A phenylalanine exposed on a helix, with glutamates and a lysine nearby, marked the site on the target, a bacterial HEPN domain-containing protein. The binder was a nanobody of 120 residues. Every structure and every effect on binding described here was computed rather than measured.

The target sequence was: MEEKKKELALYRLKQAEETFDEAEFLLNGKKSPRAVINRIYYSMFYAVLALLIFEPYSSSKHSGVLSYFNVRFIKDGIFTTEMGEAINTAFEIRQRGDYKEYVELTSEQVEPFLEKTEKFIKEVKSYLQAKSLI

The starting nanobody was: QVQLQESGGGLVQPGGSLRLSCAASGLTIGSAMASWYRQAPGKERELVATTIAFINLTQYADSVKGRFTISRDNAKNTVSLQMNSLKPEDTAVYYCNLRPLYTGDFEDYWGQGTQVTVSS

Here is the predicted structure of the unmutated complex.
Amino acid sequence: MEEKKKELALYRLKQAEETFDEAEFLLNGKKSPRAVINRIYYSMFYAVLALLIFEPYSSSKHSGVLSYFNVRFIKDGIFTTEMGEAINTAFEIRQRGDYKEYVELTSEQVEPFLEKTEKFIKEVKSYLQAKSLI
Amino acid sequence: QVQLQESGGGLVQPGGSLRLSCAASGLTIGSAMASWYRQAPGKERELVATTIAFINLTQYADSVKGRFTISRDNAKNTVSLQMNSLKPEDTAVYYCNLRPLYTGDFEDYWGQGTQVTVSS
Repeated sequence: MEEKKKELALYRLKQAEETFDEAEFLLNGKKSPRAVINRIYYSMFYAVLALLIFEPYSSSKHSGVLSYFNVRFIKDGIFTTEMGEAINTAFEIRQRGDYKEYVELTSEQVEPFLEKTEKFIKEVKSYLQAKSLI
Repeated sequence: QVQLQESGGGLVQPGGSLRLSCAASGLTIGSAMASWYRQAPGKERELVATTIAFINLTQYADSVKGRFTISRDNAKNTVSLQMNSLKPEDTAVYYCNLRPLYTGDFEDYWGQGTQVTVSS
């Protein structure tokens, strides 16, 4: 039971890290800032999925996953408000790009986001390690 | 119990200026996506300007670029829209919109709107 959850959490963390590498590759290749932000969002989202494996929560809807994470881990002070800002900003930009409320991005705006995303993933991983869950 | 209070609307001649302000309570503006929308009679509400401090984003509708400036004052917890070189087509009700980003509530908060009328 705990061994299966650990395996799934490690898989999700690997997804997060691979997706972050894709975001970095796209940015270094001077590809669309929207493509970079999409990978930034999913890298953090997969890290949250790893975190939620050990929580009493079972939905795959993005807004539900994020709402649970924000209440359980951000509002309660387990993770910093900067981490909440990072994933929620990425989610909002991704969502608005799919609708009439277009948000135009530049590489200068996206580049600092990569460092915050890398920190996000490392903090989630460190939390899981400190709790001996992985 | 988020409250948004808009001010600064009014009647102005073409070429004039107005400064709209949105004071927030119950919500930290520095950690929110802040936007101004406007709605003219018989038209759909349209986005005018957006700012996100977290990624230093500021964006404007094409129709207002170079004339309008969105800004924040974190000490006063206000977001403002400086509107210069106003035109009759800028006549509308202007709405402040805030969406918190630090909690992920995904709730939009709206002001009551302030009328801007640009006419000779």

Numbering ran sequentially along each chain, not by an antibody scheme. The phenylalanine, target F113, lay against F54 and I55 of the nanobody's CDR2. In CDR3, R99 formed a salt bridge with target E92, and F106 rested on target L66, N88 and F91. Each candidate was made by mutating the incumbent, the best nanobody so far.

The first candidate combined S31D, L101F, T103D and D105S, and the predicted effect on binding was a large reduction. Binder S31 had hydrogen-bonded to target E85, and L101 had held target N88 through backbone and packing contacts; the other two positions were peripheral. An aspartate beside E85 may have been repelled, but no reliable pose emerged to single out a cause.

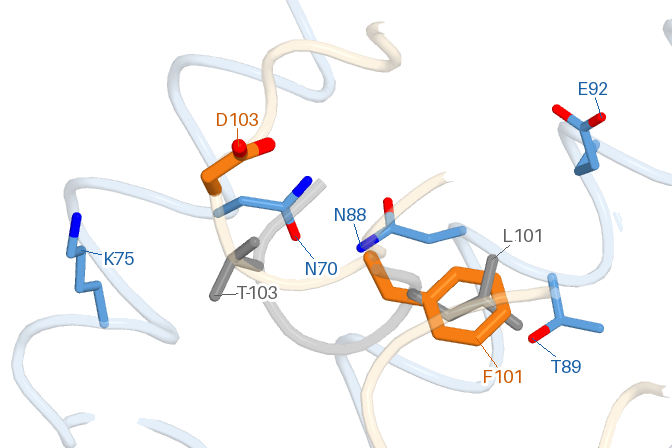
L101F and T103D are shown with target N70, K75, N88, T89 and E92, with old side chains gray, new ones orange and target residues blue. Here and below, any dashes link polar atoms that lie close in one sampled model; the text counts only contacts that most of the models share.

Computationally, the binder carrying S31H bound more favorably than the incumbent. Histidine kept the hydrogen bond to target E85 and also packed against it, suggesting that the ring covered more of the glutamate while still offering it a polar partner. This candidate became the incumbent.

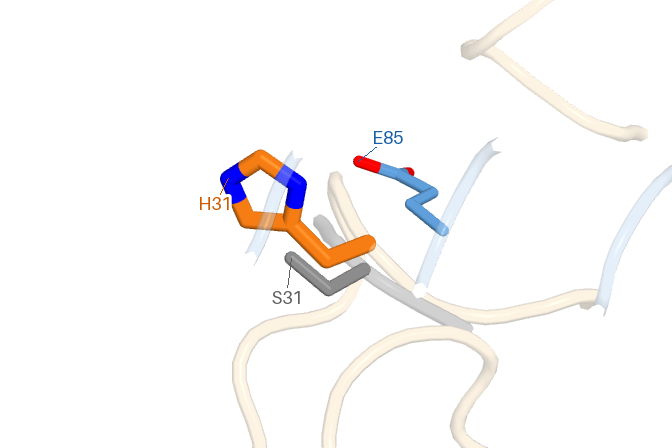
S31H is shown with target E85.

One would expect the T58N variant to bind about as tightly as the incumbent. Threonine had only grazed target Q109, and asparagine found no lasting partner. Binder I55 lost its packing against target T89 at no evident cost, and the mutation was not kept.

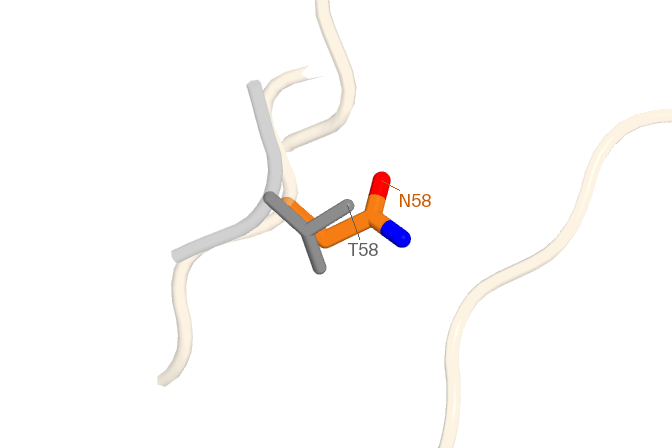
T58N is shown, with no target residue close enough to draw.

The predicted effect of T50A, I52T, F54L and L101R together was a large loss of binding. They removed the hydroxyl of T50, which had bonded to target R96, and the ring of F54, which had spanned target E85, A86, T89, F113 and K116. They also placed polar groups where I52 and L101 had met target T89. The complex could not be modelled with confidence, so the cause remained open.

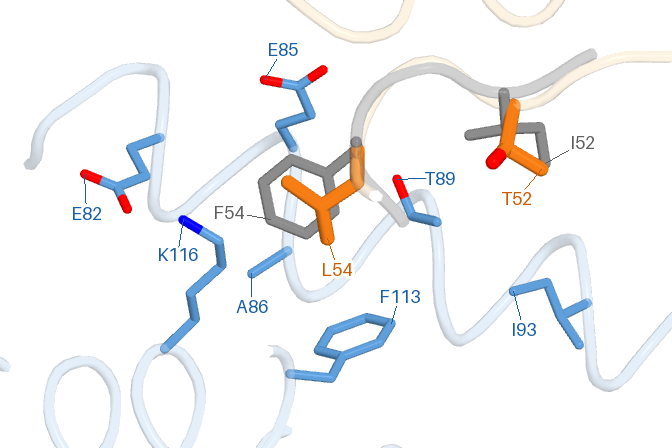
F54L and I52T, laid onto the earlier design's pose, are shown with target E82, E85, A86, T89, I93, F113 and K116.

In the computation, the L57R binder bound far less favorably than the incumbent. Leucine had made a nonpolar contact with target V103. A long, charged side chain probably fitted that spot poorly, although there was no dependable pose to confirm it.

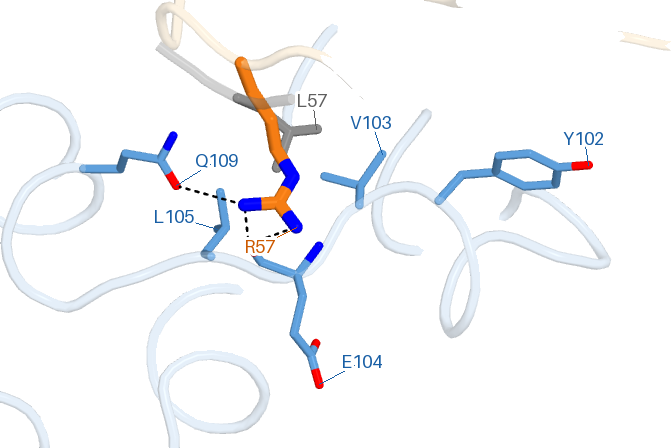
L57R is shown with target Y102, V103, E104, L105 and Q109.

The G104A variant would be expected to bind about as tightly as the incumbent. Glycine had brushed target N70 and N88, whereas alanine lay against N70 and V71 and made a backbone hydrogen bond to target S67. The added contacts brought no clear benefit, and glycine stayed.

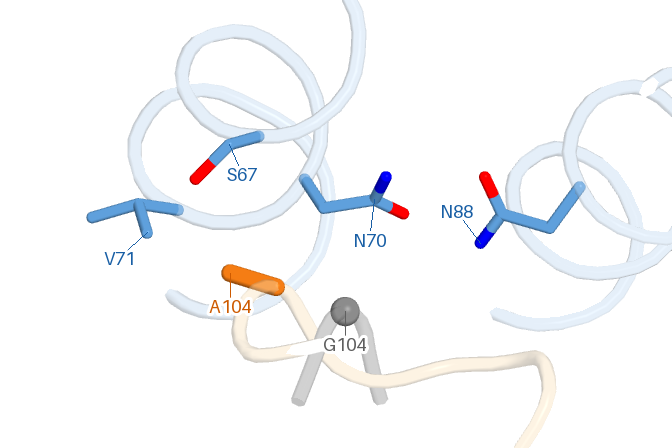
G104A is shown with target S67, N70, V71 and N88.

The modelled effect of L101M on binding was neutral. Methionine preserved the backbone hydrogen bond to target N88 and extended the packing from T89 to N88 and E92. Binder I55 meanwhile lost contact with target I93, which may have offset the gain. Leucine was retained.

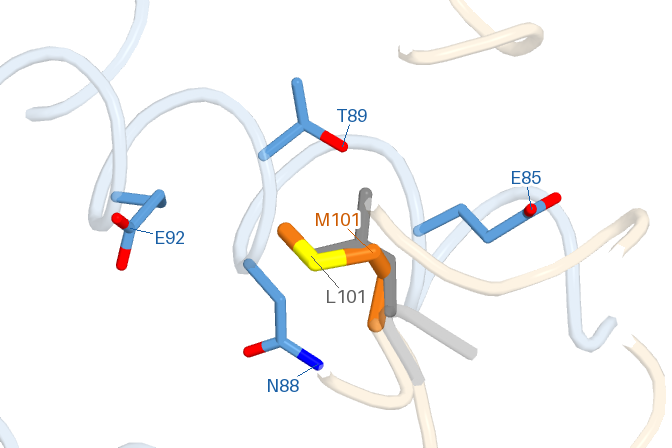
L101M is shown with target E85, N88, T89 and E92.

Computationally, the binder carrying M33K and Q59F compared favorably with the incumbent. M33 had lain against target E92 and R96; lysine instead formed salt bridges with target E92 and E101 and a hydrogen bond to target Y102. Q59 had bonded to the backbone of that tyrosine and touched V103, whereas phenylalanine rested on target K100 and E101, whose side chains have nonpolar stems.

Elsewhere, binder I52 and L57 gained packing against target Y102, and L101 against E92, while I55 left target T89 and I93. A positive charge between two glutamates was a plausible source of the gain, but neither mutation was tested alone. Both were carried forward.

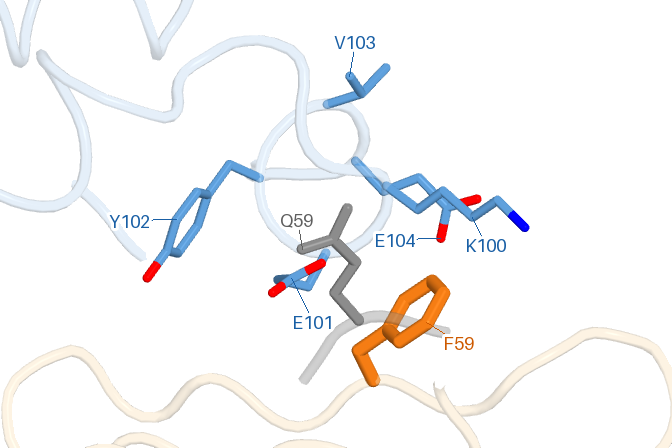
Q59F is shown with target K100, E101, Y102, V103 and E104.

One would expect the A32S variant to bind more tightly than the incumbent. Neither alanine nor serine made steady contact with the target, so contacts did not explain the result. Serine may have influenced the loop between binder H31 and K33, and it was kept.

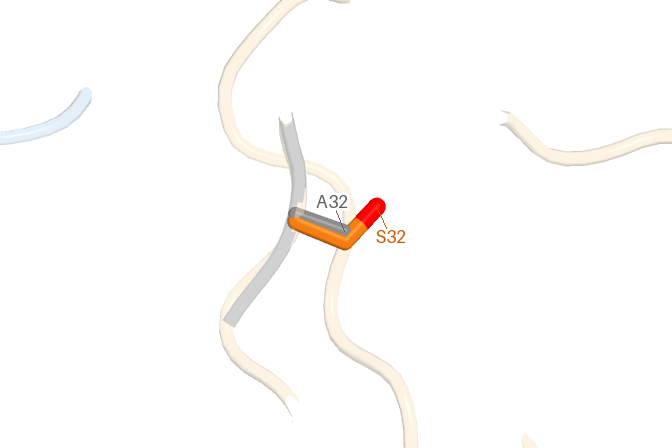
A32S is shown, with no target residue near enough to draw.

The computed effect of T103D alone was neutral. Both side chains merely skimmed target N70 and N88, which suggested a position exposed enough to tolerate a charge. The incumbent stood.

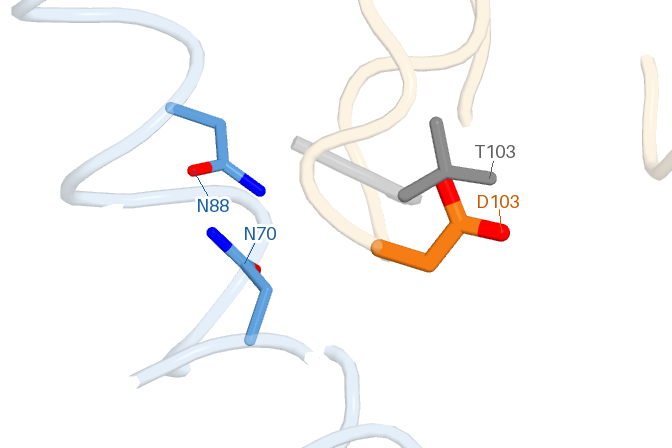
T103D is shown with target N70 and N88.

As modelled, the binder carrying F54Y and N56H bound less favorably than the incumbent. Tyrosine covered the same patch around target F113, and histidine kept the backbone hydrogen bond to target Q109. The unchanged contacts offered no explanation, though burying a new hydroxyl was one possible cost.

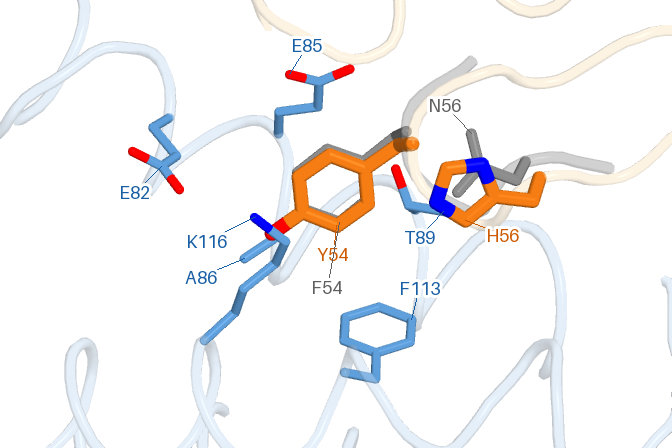
F54Y and N56H are shown with target E82, E85, A86, T89, F113 and K116.

The I52R variant would be expected to bind far more weakly than the incumbent. Isoleucine had leaned on target Y102, and with arginine the nanobody could not be placed reliably. As at binder position 57, a bulky charge probably disrupted a nonpolar contact.

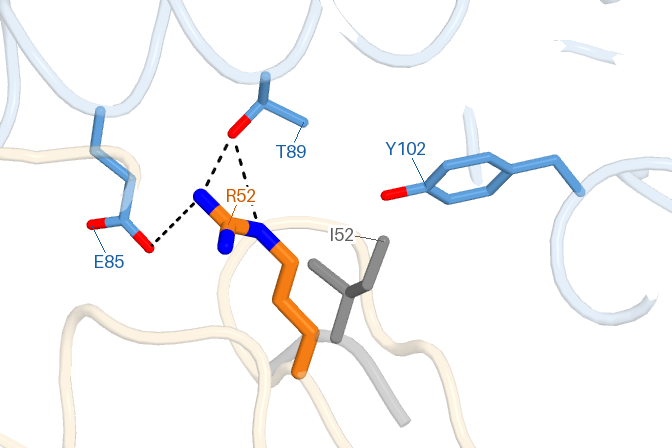
I52R is shown with target E85, T89 and Y102.

H31S and F59Q restored two starting residues, and their predicted effect was a large reduction in binding. Serine kept the hydrogen bond to target E85 but lost the packing. Glutamine exchanged the ring's contacts with target K100, E101 and E104 for a bond to the E101 backbone and packing against target Y102 and V103. Binder R99 also lost its packing against target R96. Hydrogen bonds apparently could not replace the surface supplied by one or both rings.

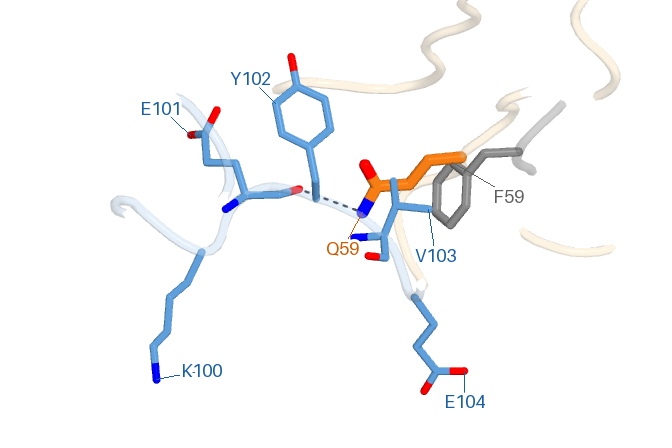
F59Q is shown with target K100, E101, Y102, V103 and E104.

Computationally, the binder carrying F54K, N56I, F59E and L101Q bound much less favorably than the incumbent. Charges replaced the rings that had rested on target F113 and E101, and an amide replaced the leucine against target T89 and E92. N56 had bonded to target Q109 through its backbone. Lost nonpolar packing was a likely cause, but no trustworthy pose was obtained.

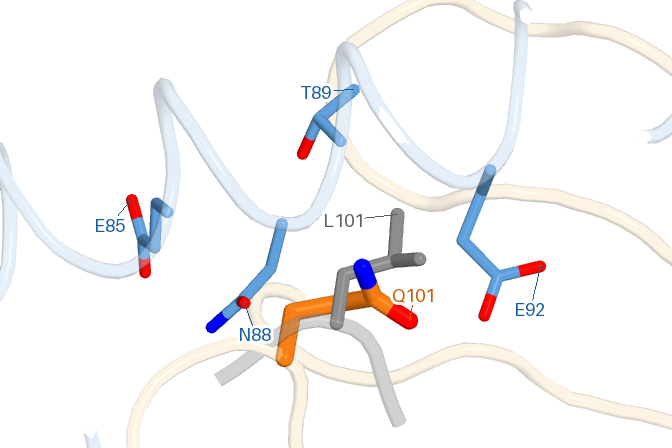
L101Q is shown with target E85, N88, T89 and E92.

One would expect the variant with T58I, T103D, D105N and E107R to bind more tightly than the incumbent. Position 58 still only grazed target Q109, position 103 skimmed N70 and N88, and the other two had no steady partner, so contacts left the gain unexplained. T103D had been neutral alone, and the net shift toward positive charge may have suited this glutamate-rich site. All four mutations were adopted.

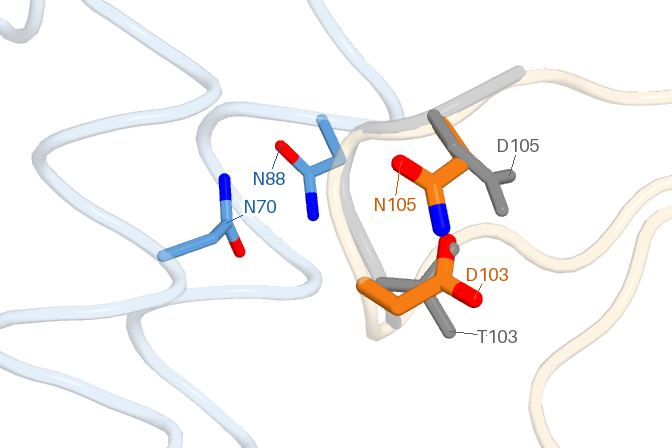
T103D and D105N are shown with target N70 and N88.

The predicted effect of G104L on binding was a large reduction. Where glycine had scarcely reached the target, leucine pressed against L66, S67, N70 and N88. Binder T50 also gained packing against target E101, and D108 a salt bridge with target R96. Since alanine had been tolerated earlier, the larger side chain may have crowded the loop despite these added contacts.

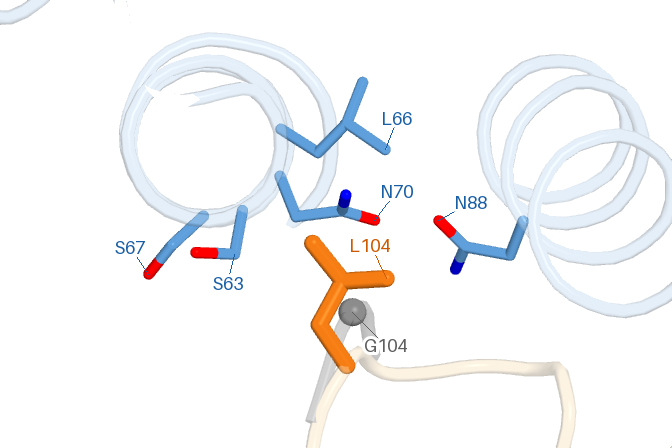
G104L is shown with target S63, L66, S67, N70 and N88.

In the computation, the binder carrying F54N, I58L, F59Y and Y102V bound far less favorably than the incumbent. Asparagine hydrogen-bonded to target T89 and the E85 backbone but gave up A86, F113 and K116. Y59 lay against target Y102 instead of K100, E101 and E104. L58 remained marginal, and V102 met target E85, whereas the binder's tyrosine had brushed N70 and N88. The loss of aromatic packing was a plausible cause, though not an isolated one.

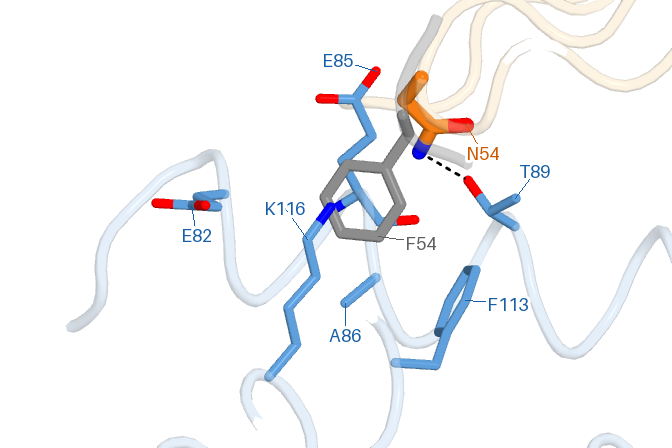
F54N is shown with target E82, E85, A86, T89, F113 and K116.

The best design therefore carried S31H, A32S, M33K, T58I, Q59F, T103D, D105N and E107R. Its interface was modelled with confidence, and it was predicted to bind far better than the starting nanobody.

Its sequence was: QVQLQESGGGLVQPGGSLRLSCAASGLTIGHSKASWYRQAPGKERELVATTIAFINLIFYADSVKGRFTISRDNAKNTVSLQMNSLKPEDTAVYYCNLRPLYDGNFRDYWGQGTQVTVSS

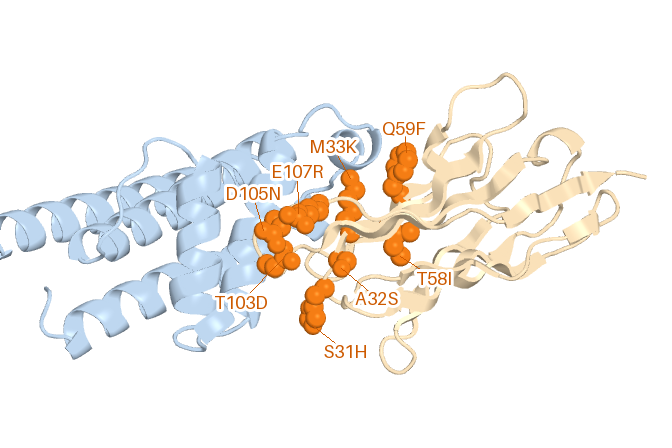
The final complex is shown with the target pale blue, the binder pale orange and the side chains that differ from the start as orange spheres.

The predictions favored a binder with rings at three positions: phenylalanine at 54 against the patch around target F113, phenylalanine at 59 against target K100, E101 and E104, and histidine at 31 against target E85. These were accompanied by lysine at 33 between target E92 and E101, and by aliphatic side chains at 52 and 57 against target Y102. In CDR3, leucine or methionine served at 101, while R99 and F106 made contacts that were never tested by mutation. Away from the main contacts, serine at 32 helped, as did a group of mutations that raised the net charge. The predictions disfavored arginine at 52 or 57, leucine at 104, and every combination that replaced F54 or F59.